The target is enoyl-[acyl-carrier-protein] reductase [NADH] FabI, from Gammaproteobacteria.

Target sequence: MGFLSGKRILITGVASKLSIAYGIAQAMHREGAELAFTYQNEKLKGRVEEFAAALGSDIVLPCDVAEDESITALFTELEKVWPKFDGFVHSIGFAPADQLDGDYVDVVTRDGFKIAHDISAYSFVAMAKACRGMLNPGRLC

Starting minibinder sequence: SSREERYAFYYSILDTALILVAVLFRMGSERLKRIALARADSYAEAIKEDGQEREVEEFKRLARRLANGEVSYEEAERELEDIVRRMVAH

Here is the predicted structure of the unmutated complex.
Amino acid sequence: MGFLSGKRILITGVASKLSIAYGIAQAMHREGAELAFTYQNEKLKGRVEEFAAALGSDIVLPCDVAEDESITALFTELEKVWPKFDGFVHSIGFAPADQLDGDYVDVVTRDGFKIAHDISAYSFVAMAKACRGMLNPGRLC
Amino acid sequence: SSREERYAFYYSILDTALILVAVLFRMGSERLKRIALARADSYAEAIKEDGQEREVEEFKRLARRLANGEVSYEEAERELEDIVRRMVAH
């Protein structure tokens, strides 16, 4: 039995099948999660739609995390199909170098991870605030 | 209510961090586990408010116990509920 059965998770910023974020999405799908995906720009849309379809999802929405209006628009659209959901994975915090080599996790430097982490923390908070009213309260409210 | 929204906010953010730890633990890579734990630490610090230092440290320990297989994800969820309940009481 998958431990994520009944969970709805938004996966943001997947750009490649080689990314850590795609591996995370595959594992979450195996564990029973329903997934939705974002793409960062129009060049990635088709690729992300293919990733989503492979993982049983037709929910693919644009989100440029550098733009507050894009974040707001994302959750306005997501609410139409997921009035409530359980959380989101912010994949931008995995450094771009993760997408260059087969063992790219091993090439993440402490400095590169720290820089990616700082950018991720800001946009993570912005996204969390924007979707606050859509989050499930867990088992106890 | 504002309390229910604060609970859902803290719970969802920290639960997602625990989910990432649990998922990466099942993938079997020690380096991915370290990355997941660093991400969990970061998210907890990003949402921490004054007076929640103890709860955030408890969360970080919980994430490590989950990453080391000392607790199941389901057990970690129950502990997280208690941690979050105390966070919103501040």

Every structure and outcome here is computed by a prediction model, and none is measured in an experiment.

## Position 19

What happens when the binder's first helix takes the swap Ile19→Leu?

Prediction: The swap greatly destabilizes the complex, so the starting design remains the baseline. Ile19 rests against the target's Leu4, and leucine keeps that contact while also reaching Ile9 and Met28. The extra contacts do not explain the loss. Leucine branches farther from the backbone than isoleucine, and that shape may fit this spot poorly.

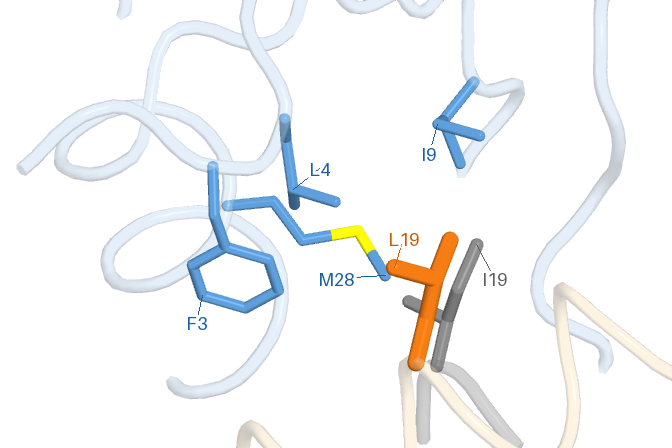
Ile19→Leu is shown with the old side chain in gray, the new one in orange, and the target's Phe3, Leu4, Ile9 and Met28 in blue. These views use one predicted model apiece and draw its polar contacts as dashes; only those that persist from model to model count as bonds in the text.

## Position 8

How does Ala8→Val, earlier in the same helix, compare?

Prediction: This variant is less likely to bind, by the model, and is dropped. Both side chains lie against the target's Leu135 and Pro137. With valine, however, the binder's Tyr7 leaves Pro137 and Leu140, and its Ser12 loses a hydrogen bond to the backbone of Asp86. The added bulk probably nudges the helix away from these target loops.

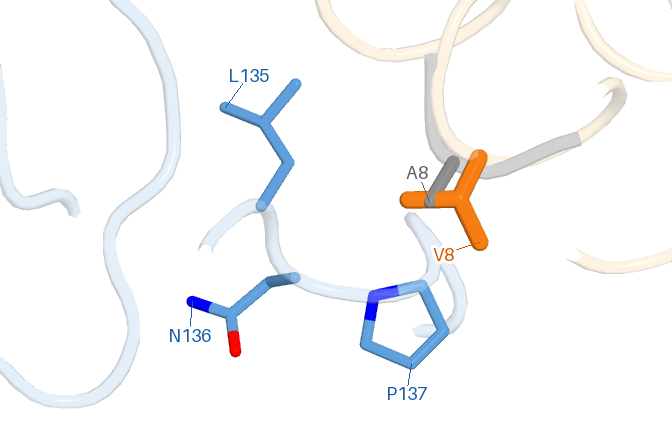
Ala8→Val is shown beside the target's Leu135, Asn136 and Pro137.

## Position 78

What does the charge reversal Arg78→Glu do in the binder's fourth helix?

Prediction: Affinity is expected to stay about the same, and the baseline stands. Neither residue makes a lasting contact with the target, which may be why the sign of the charge matters so little.

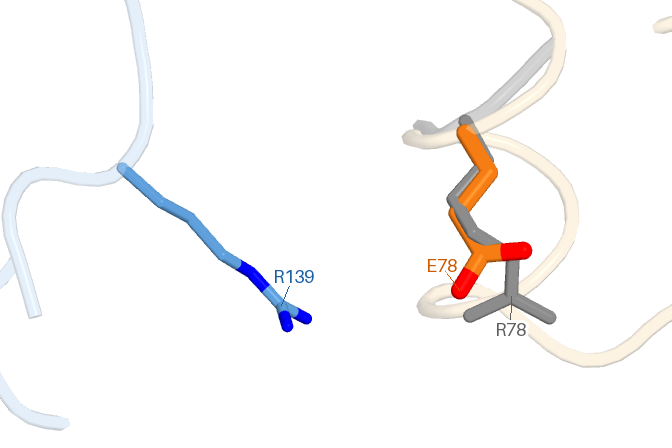
Arg78→Glu is shown with the target's Arg139.

## Position 46

What follows from Ala46→Gly in the binder's second helix?

Prediction: The complex is about as stable as before, and the swap is not kept. Alanine only grazes the target's Val125, and glycine only grazes Phe124 and Val125, so the missing methyl group seems to contribute little in this design. The binder's Tyr7 also loses touch with Leu140, at no evident cost.

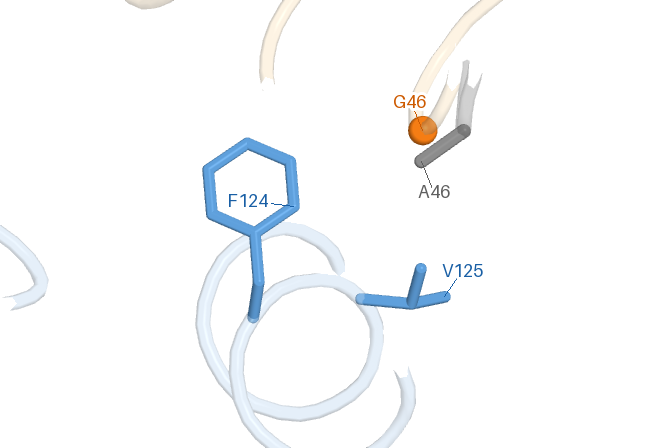
Ala46→Gly is shown next to the target's Phe124 and Val125.

## Position 38

How does the second helix respond to Ala38→Val?

Prediction: By the model, binding is about as likely as for the baseline, which stays. Neither side chain settles against the target, so valine's larger nonpolar surface apparently finds nothing to cover.

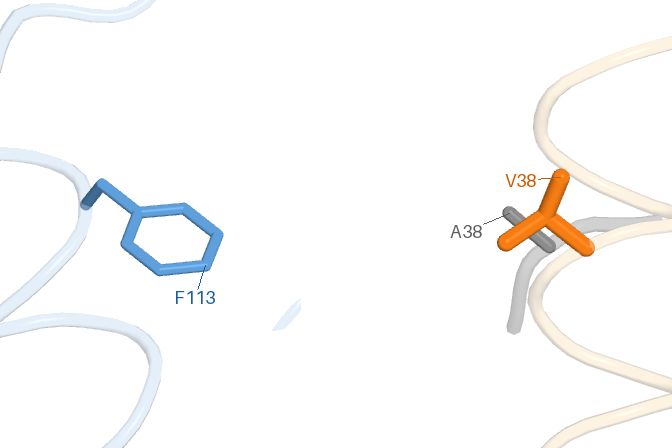
Ala38→Val is shown with the target's Phe113.

## Position 43

What is the effect of Tyr43→Leu, also in the second helix?

Prediction: Expected affinity hardly changes, and tyrosine is retained. Leucine sits against the target's Phe124 just as tyrosine does, suggesting that this contact needs a nonpolar surface but not necessarily a ring. Elsewhere, the binder's Val23 and Met27 pick up the target's Phe3 and Ala27, while its Leu20 lets go of Val89.

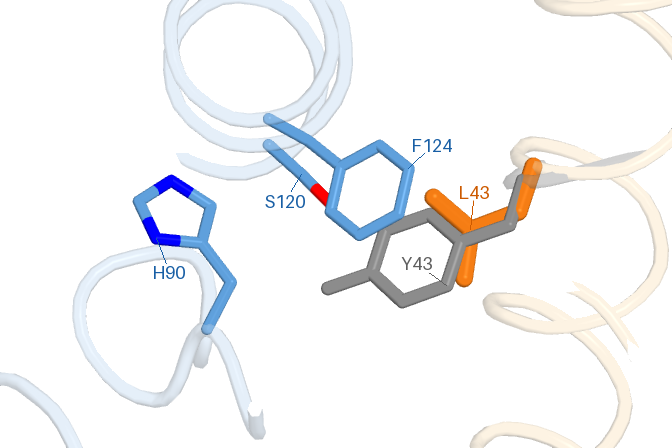
Tyr43→Leu is shown among the target's His90, Ser120 and Phe124.

## Positions 32 and 42

What do Leu32→His + Ser42→Ala do together in the second helix?

Prediction: The pair stabilizes the complex and becomes the baseline. His32 keeps leucine's contact with the target's Ile20. Ser42 only brushes the target's His117, whereas Ala42 nestles against Ala116 and Ile119. The binder's Arg34 also gains Val108, and its Ile35 and Arg39 gain Ile115.

Alanine favors a helix and suits nonpolar neighbors, which could help seat this stretch. Neither swap is tried alone, though, so the credit belongs to the pair.

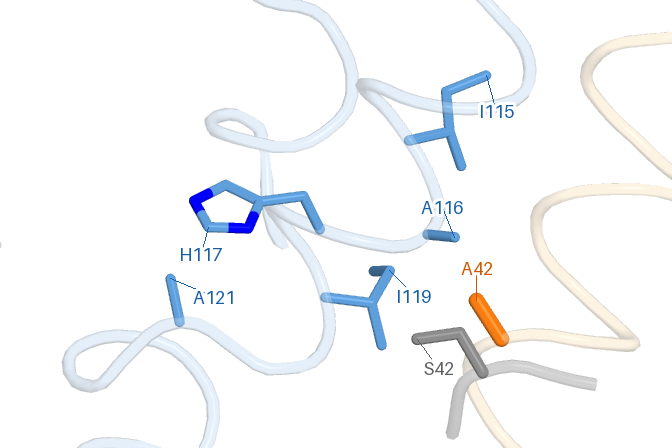
Ser42→Ala is shown with the target's Ile115, Ala116, His117, Ile119 and Ala121.

## Positions 19 and 31

How does this baseline fare with Ile19→Leu + Arg31→Glu?

Prediction: The combination is expected to reduce affinity sharply and is discarded. Leu19 touches the target's Met28 as well as Leu4. The binder's Arg31 forms a salt bridge with Asp111, hydrogen bonds to the backbone of Ala97, and lies against Asp98 and Val107; glutamate keeps none of this. Leu19 is a suspect, given its earlier result, but this variant cannot separate the swaps.

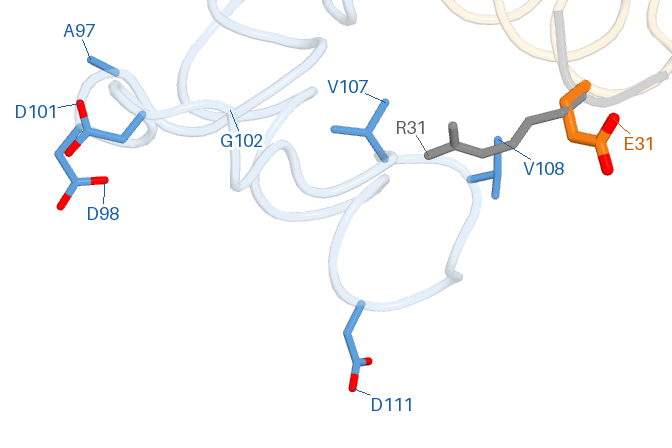
Arg31→Glu is shown with the target's Ala97, Asp98, Asp101, Gly102, Val107, Val108 and Asp111.

## Position 31

What does Arg31→Glu do by itself?

Prediction: The stability of the complex is essentially unchanged, and the baseline keeps arginine. Glutamate again gives up the contacts with the target's Ala97, Asp98, Val107 and Asp111, and the second helix also loses packing on Ile115 and Ile119. Those losses would suggest a penalty, yet none appears. The salt bridge seems dispensable, which points to Leu19 as the main problem in the previous variant.

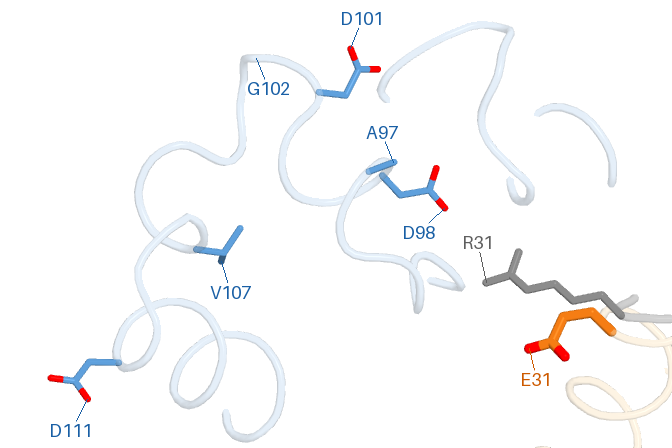
Arg31→Glu is shown near the target's Ala97, Asp98, Asp101, Gly102, Val107 and Asp111.

## Position 27

What comes of Met27→Thr, late in the binder's first helix?

Prediction: The model finds this variant about as likely to bind, and it is not adopted. Methionine reaches the target's Gly23, while the shorter threonine has no stable partner. The second helix loses contacts with the target's Val108 and Ile115 but gains hydrogen bonds to the backbone of His90 and Ile92, so the changes may offset one another.

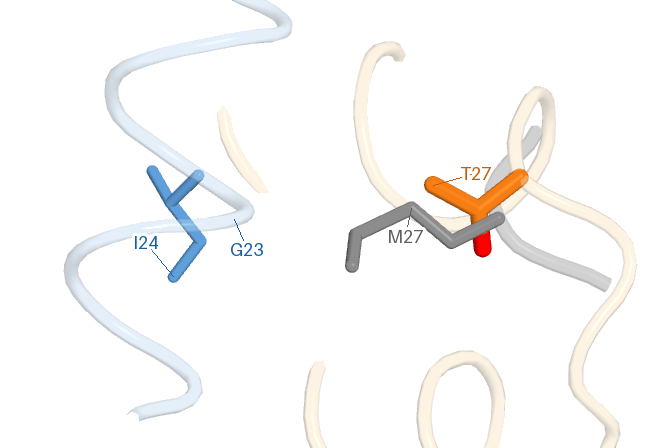
Met27→Thr is shown beside the target's Gly23 and Ile24.

## Position 11

How does Tyr11→Arg affect the binder's first helix?

Prediction: The swap destabilizes the complex, so tyrosine stays. Its ring lies against the target's Gly138, where the lack of a side chain leaves the loop backbone accessible. Arginine loses that contact and brings a positive charge close to the target's Lys7. Both lost packing and repulsion could contribute.

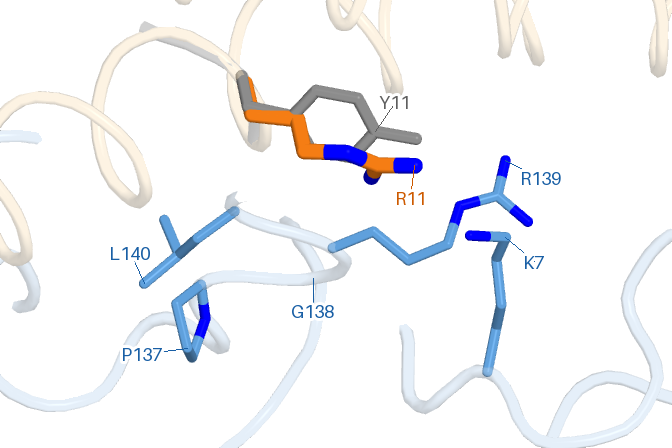
Tyr11→Arg is shown with the target's Lys7, Pro137, Gly138, Arg139 and Leu140.

## Position 16

What happens with Thr16→Gln, midway along the first helix?

Prediction: A large reduction in affinity is expected, and the baseline holds. Threonine only skims the target's Asp86, Gly87 and Phe88. Glutamine presses against Gly87 and Phe88 and hydrogen bonds to the Phe88 backbone, but the binder's second helix loses contacts with Val108, Ile115 and Phe124. The longer side chain may prop the binder away from this target strand, costing more than the hydrogen bond returns.

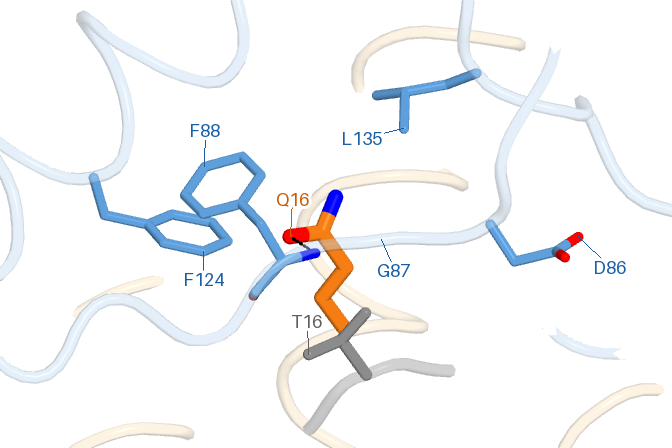
Thr16→Gln is shown among the target's Asp86, Gly87, Phe88, Phe124 and Leu135.

## Position 11 again

What about an uncharged replacement, Tyr11→Leu?

Prediction: Binding is less likely, by the model, and the swap is set aside. Leucine makes only glancing contact with the target's Pro137 and Gly138, in place of tyrosine's packing on Gly138. Since both leucine and arginine fall short, repulsion cannot be the whole explanation at this position. The flat aromatic ring is probably what suits the loop.

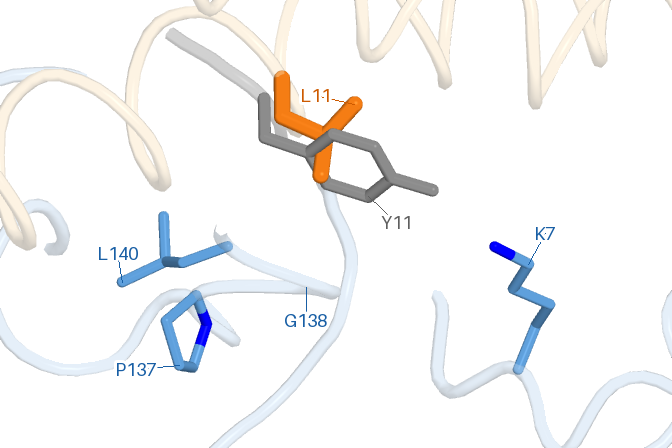
Tyr11→Leu is shown with the target's Lys7, Pro137, Gly138 and Leu140.

## Position 39

What does Arg39→Phe do in the binder's second helix?

Prediction: It is expected to enhance affinity, and this variant becomes the baseline. Arginine hydrogen bonds to the backbone of the target's His90 and lies against Phe94 and Ile115. Phenylalanine gives up the bond, keeps both packing partners, and adds Ser91 and Ile119. These largely nonpolar surroundings likely suit a ring better than a charge.

The binder's Tyr43 also gains a hydrogen bond to the Phe88 backbone, although its Arg26 loses a salt bridge with the target's Glu31.

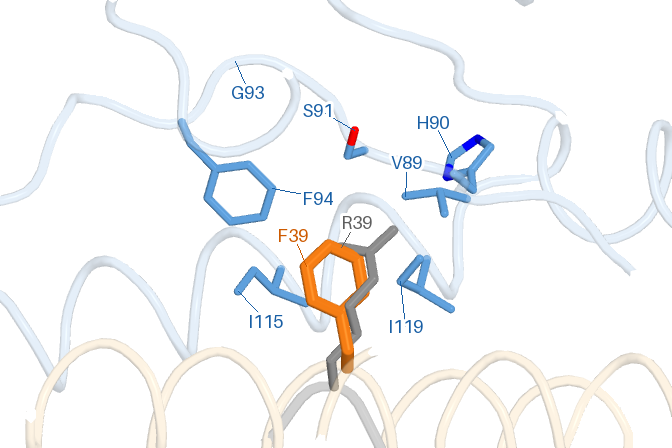
Arg39→Phe is shown with the target's Val89, His90, Ser91, Gly93, Phe94, Ile115 and Ile119.

## Position 23

How does Val23→Thr, in the first helix, compare with this baseline?

Prediction: The complex is destabilized, and valine is kept. The two side chains have similar shapes, and both touch the target's Ala27. Threonine replaces a methyl group with a hydroxyl, which is plausibly costly to bury against a nonpolar part of this target helix.

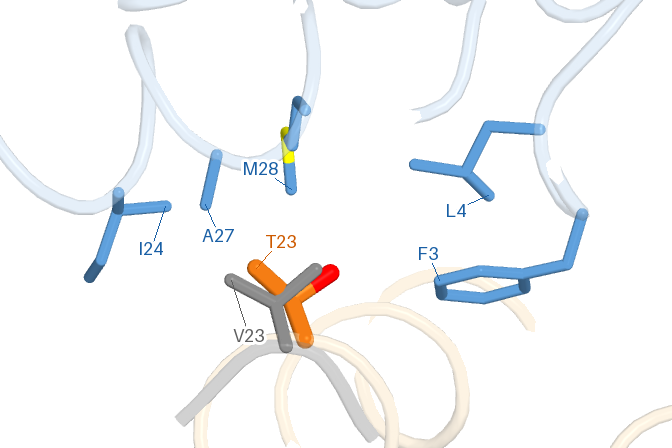
Val23→Thr is shown near the target's Phe3, Leu4, Ile24, Ala27 and Met28.

## Positions 20 and 46

What results from Leu20→Ala + Ala46→Val, in the first and second helices?

Prediction: The pair is expected to reduce affinity and is not carried forward. Leu20 fills the space by the target's Ile24, Met28 and Val89, whereas alanine scarcely reaches Ile24 and Met28 and loses Val89. Val46 touches the target's Phe124, as Ala46 does in this baseline. A gap at position 20 is a plausible cause, but neither swap is tested separately.

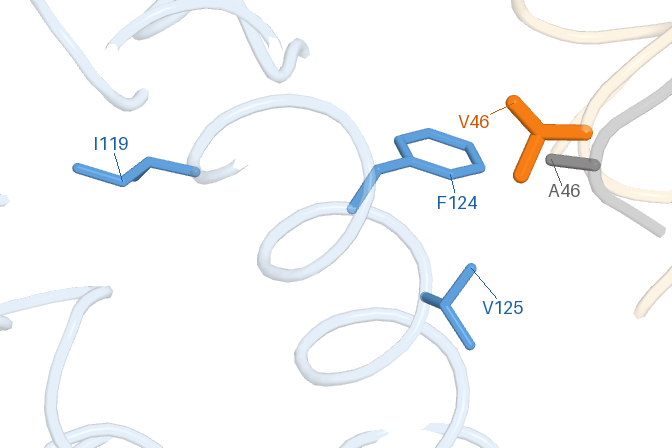
Ala46→Val is shown beside the target's Ile119, Phe124 and Val125.

## Position 36

What does Ala36→Gly do in the second helix?

Prediction: This variant is more likely to bind, by the model, and becomes the baseline. Neither residue has a lasting target contact, so local contacts offer no explanation. Elsewhere, the binder's Arg26 regains its salt bridge with the target's Glu31, its Met27 meets Ala27, and its Ile35 meets Ile20. The binder's Arg31 and Arg34 lose their hydrogen bonds to Tyr104. Removing the methyl group may let the helices settle differently.

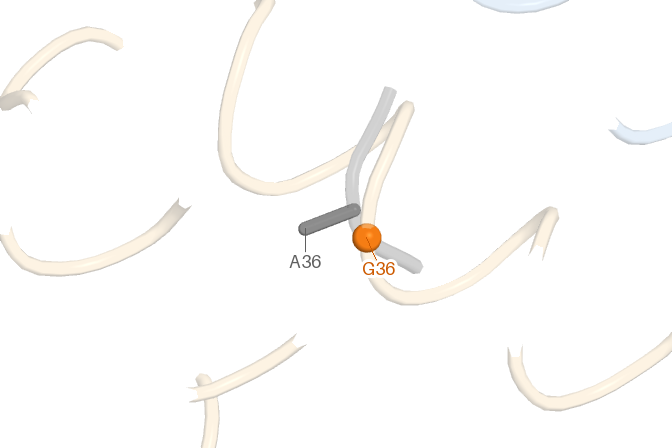
Ala36→Gly is shown with no target residue close enough to be drawn.

## What this target wants from a binder

The best design carries Leu32→His + Ser42→Ala + Arg39→Phe + Ala36→Gly. By the model, it is far more likely to bind than the starting design, and its interface is predicted with confidence.

Final sequence: SSREERYAFYYSILDTALILVAVLFRMGSERHKRIGLAFADAYAEAIKEDGQEREVEEFKRLARRLANGEVSYEEAERELEDIVRRMVAH

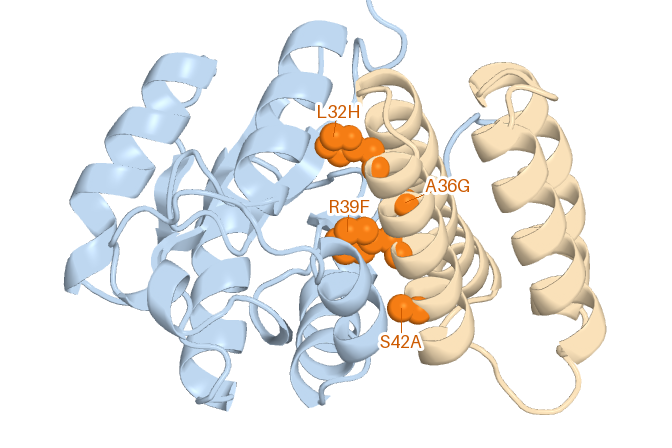
The whole final complex is shown with the target in pale blue, the binder in pale orange, and side chains that differ from the start as orange spheres.

The predictions favor a closely fitted, mostly nonpolar face across the binder's first two helices. In the first, they favor a small Ala8 against the target's Pro137, an aromatic Tyr11 over Pro137 and Gly138, and a compact Thr16 by the strand at Gly87 and Phe88. They also favor Ile19 against the target's Leu4, a nonpolar Val23 against Phe3 and Ala27, and, less certainly, Leu20 against Ile24, Met28 and Val89.

In the second helix, the predictions favor Phe39 against the target's Ile24, Ile115 and Ile119, along with Gly36 and the pairing of His32 with Ala42. Position 43 covers the target's Phe124, with tyrosine or leucine scoring alike before the other changes. The modelled salt bridges from the binder's Asp15 and Glu77 to Lys7, Arg26 to Glu31, and Glu81 to Arg139 are not tested directly. The swaps tried at binder positions 27, 31, 38 and 78 make little difference on their own.

Above all, the predictions argue against leucine at 19 and glutamine at 16, even though each adds contacts of its own. They also disfavor extra bulk at 8, loss of the ring at 11, and a hydroxyl at 23.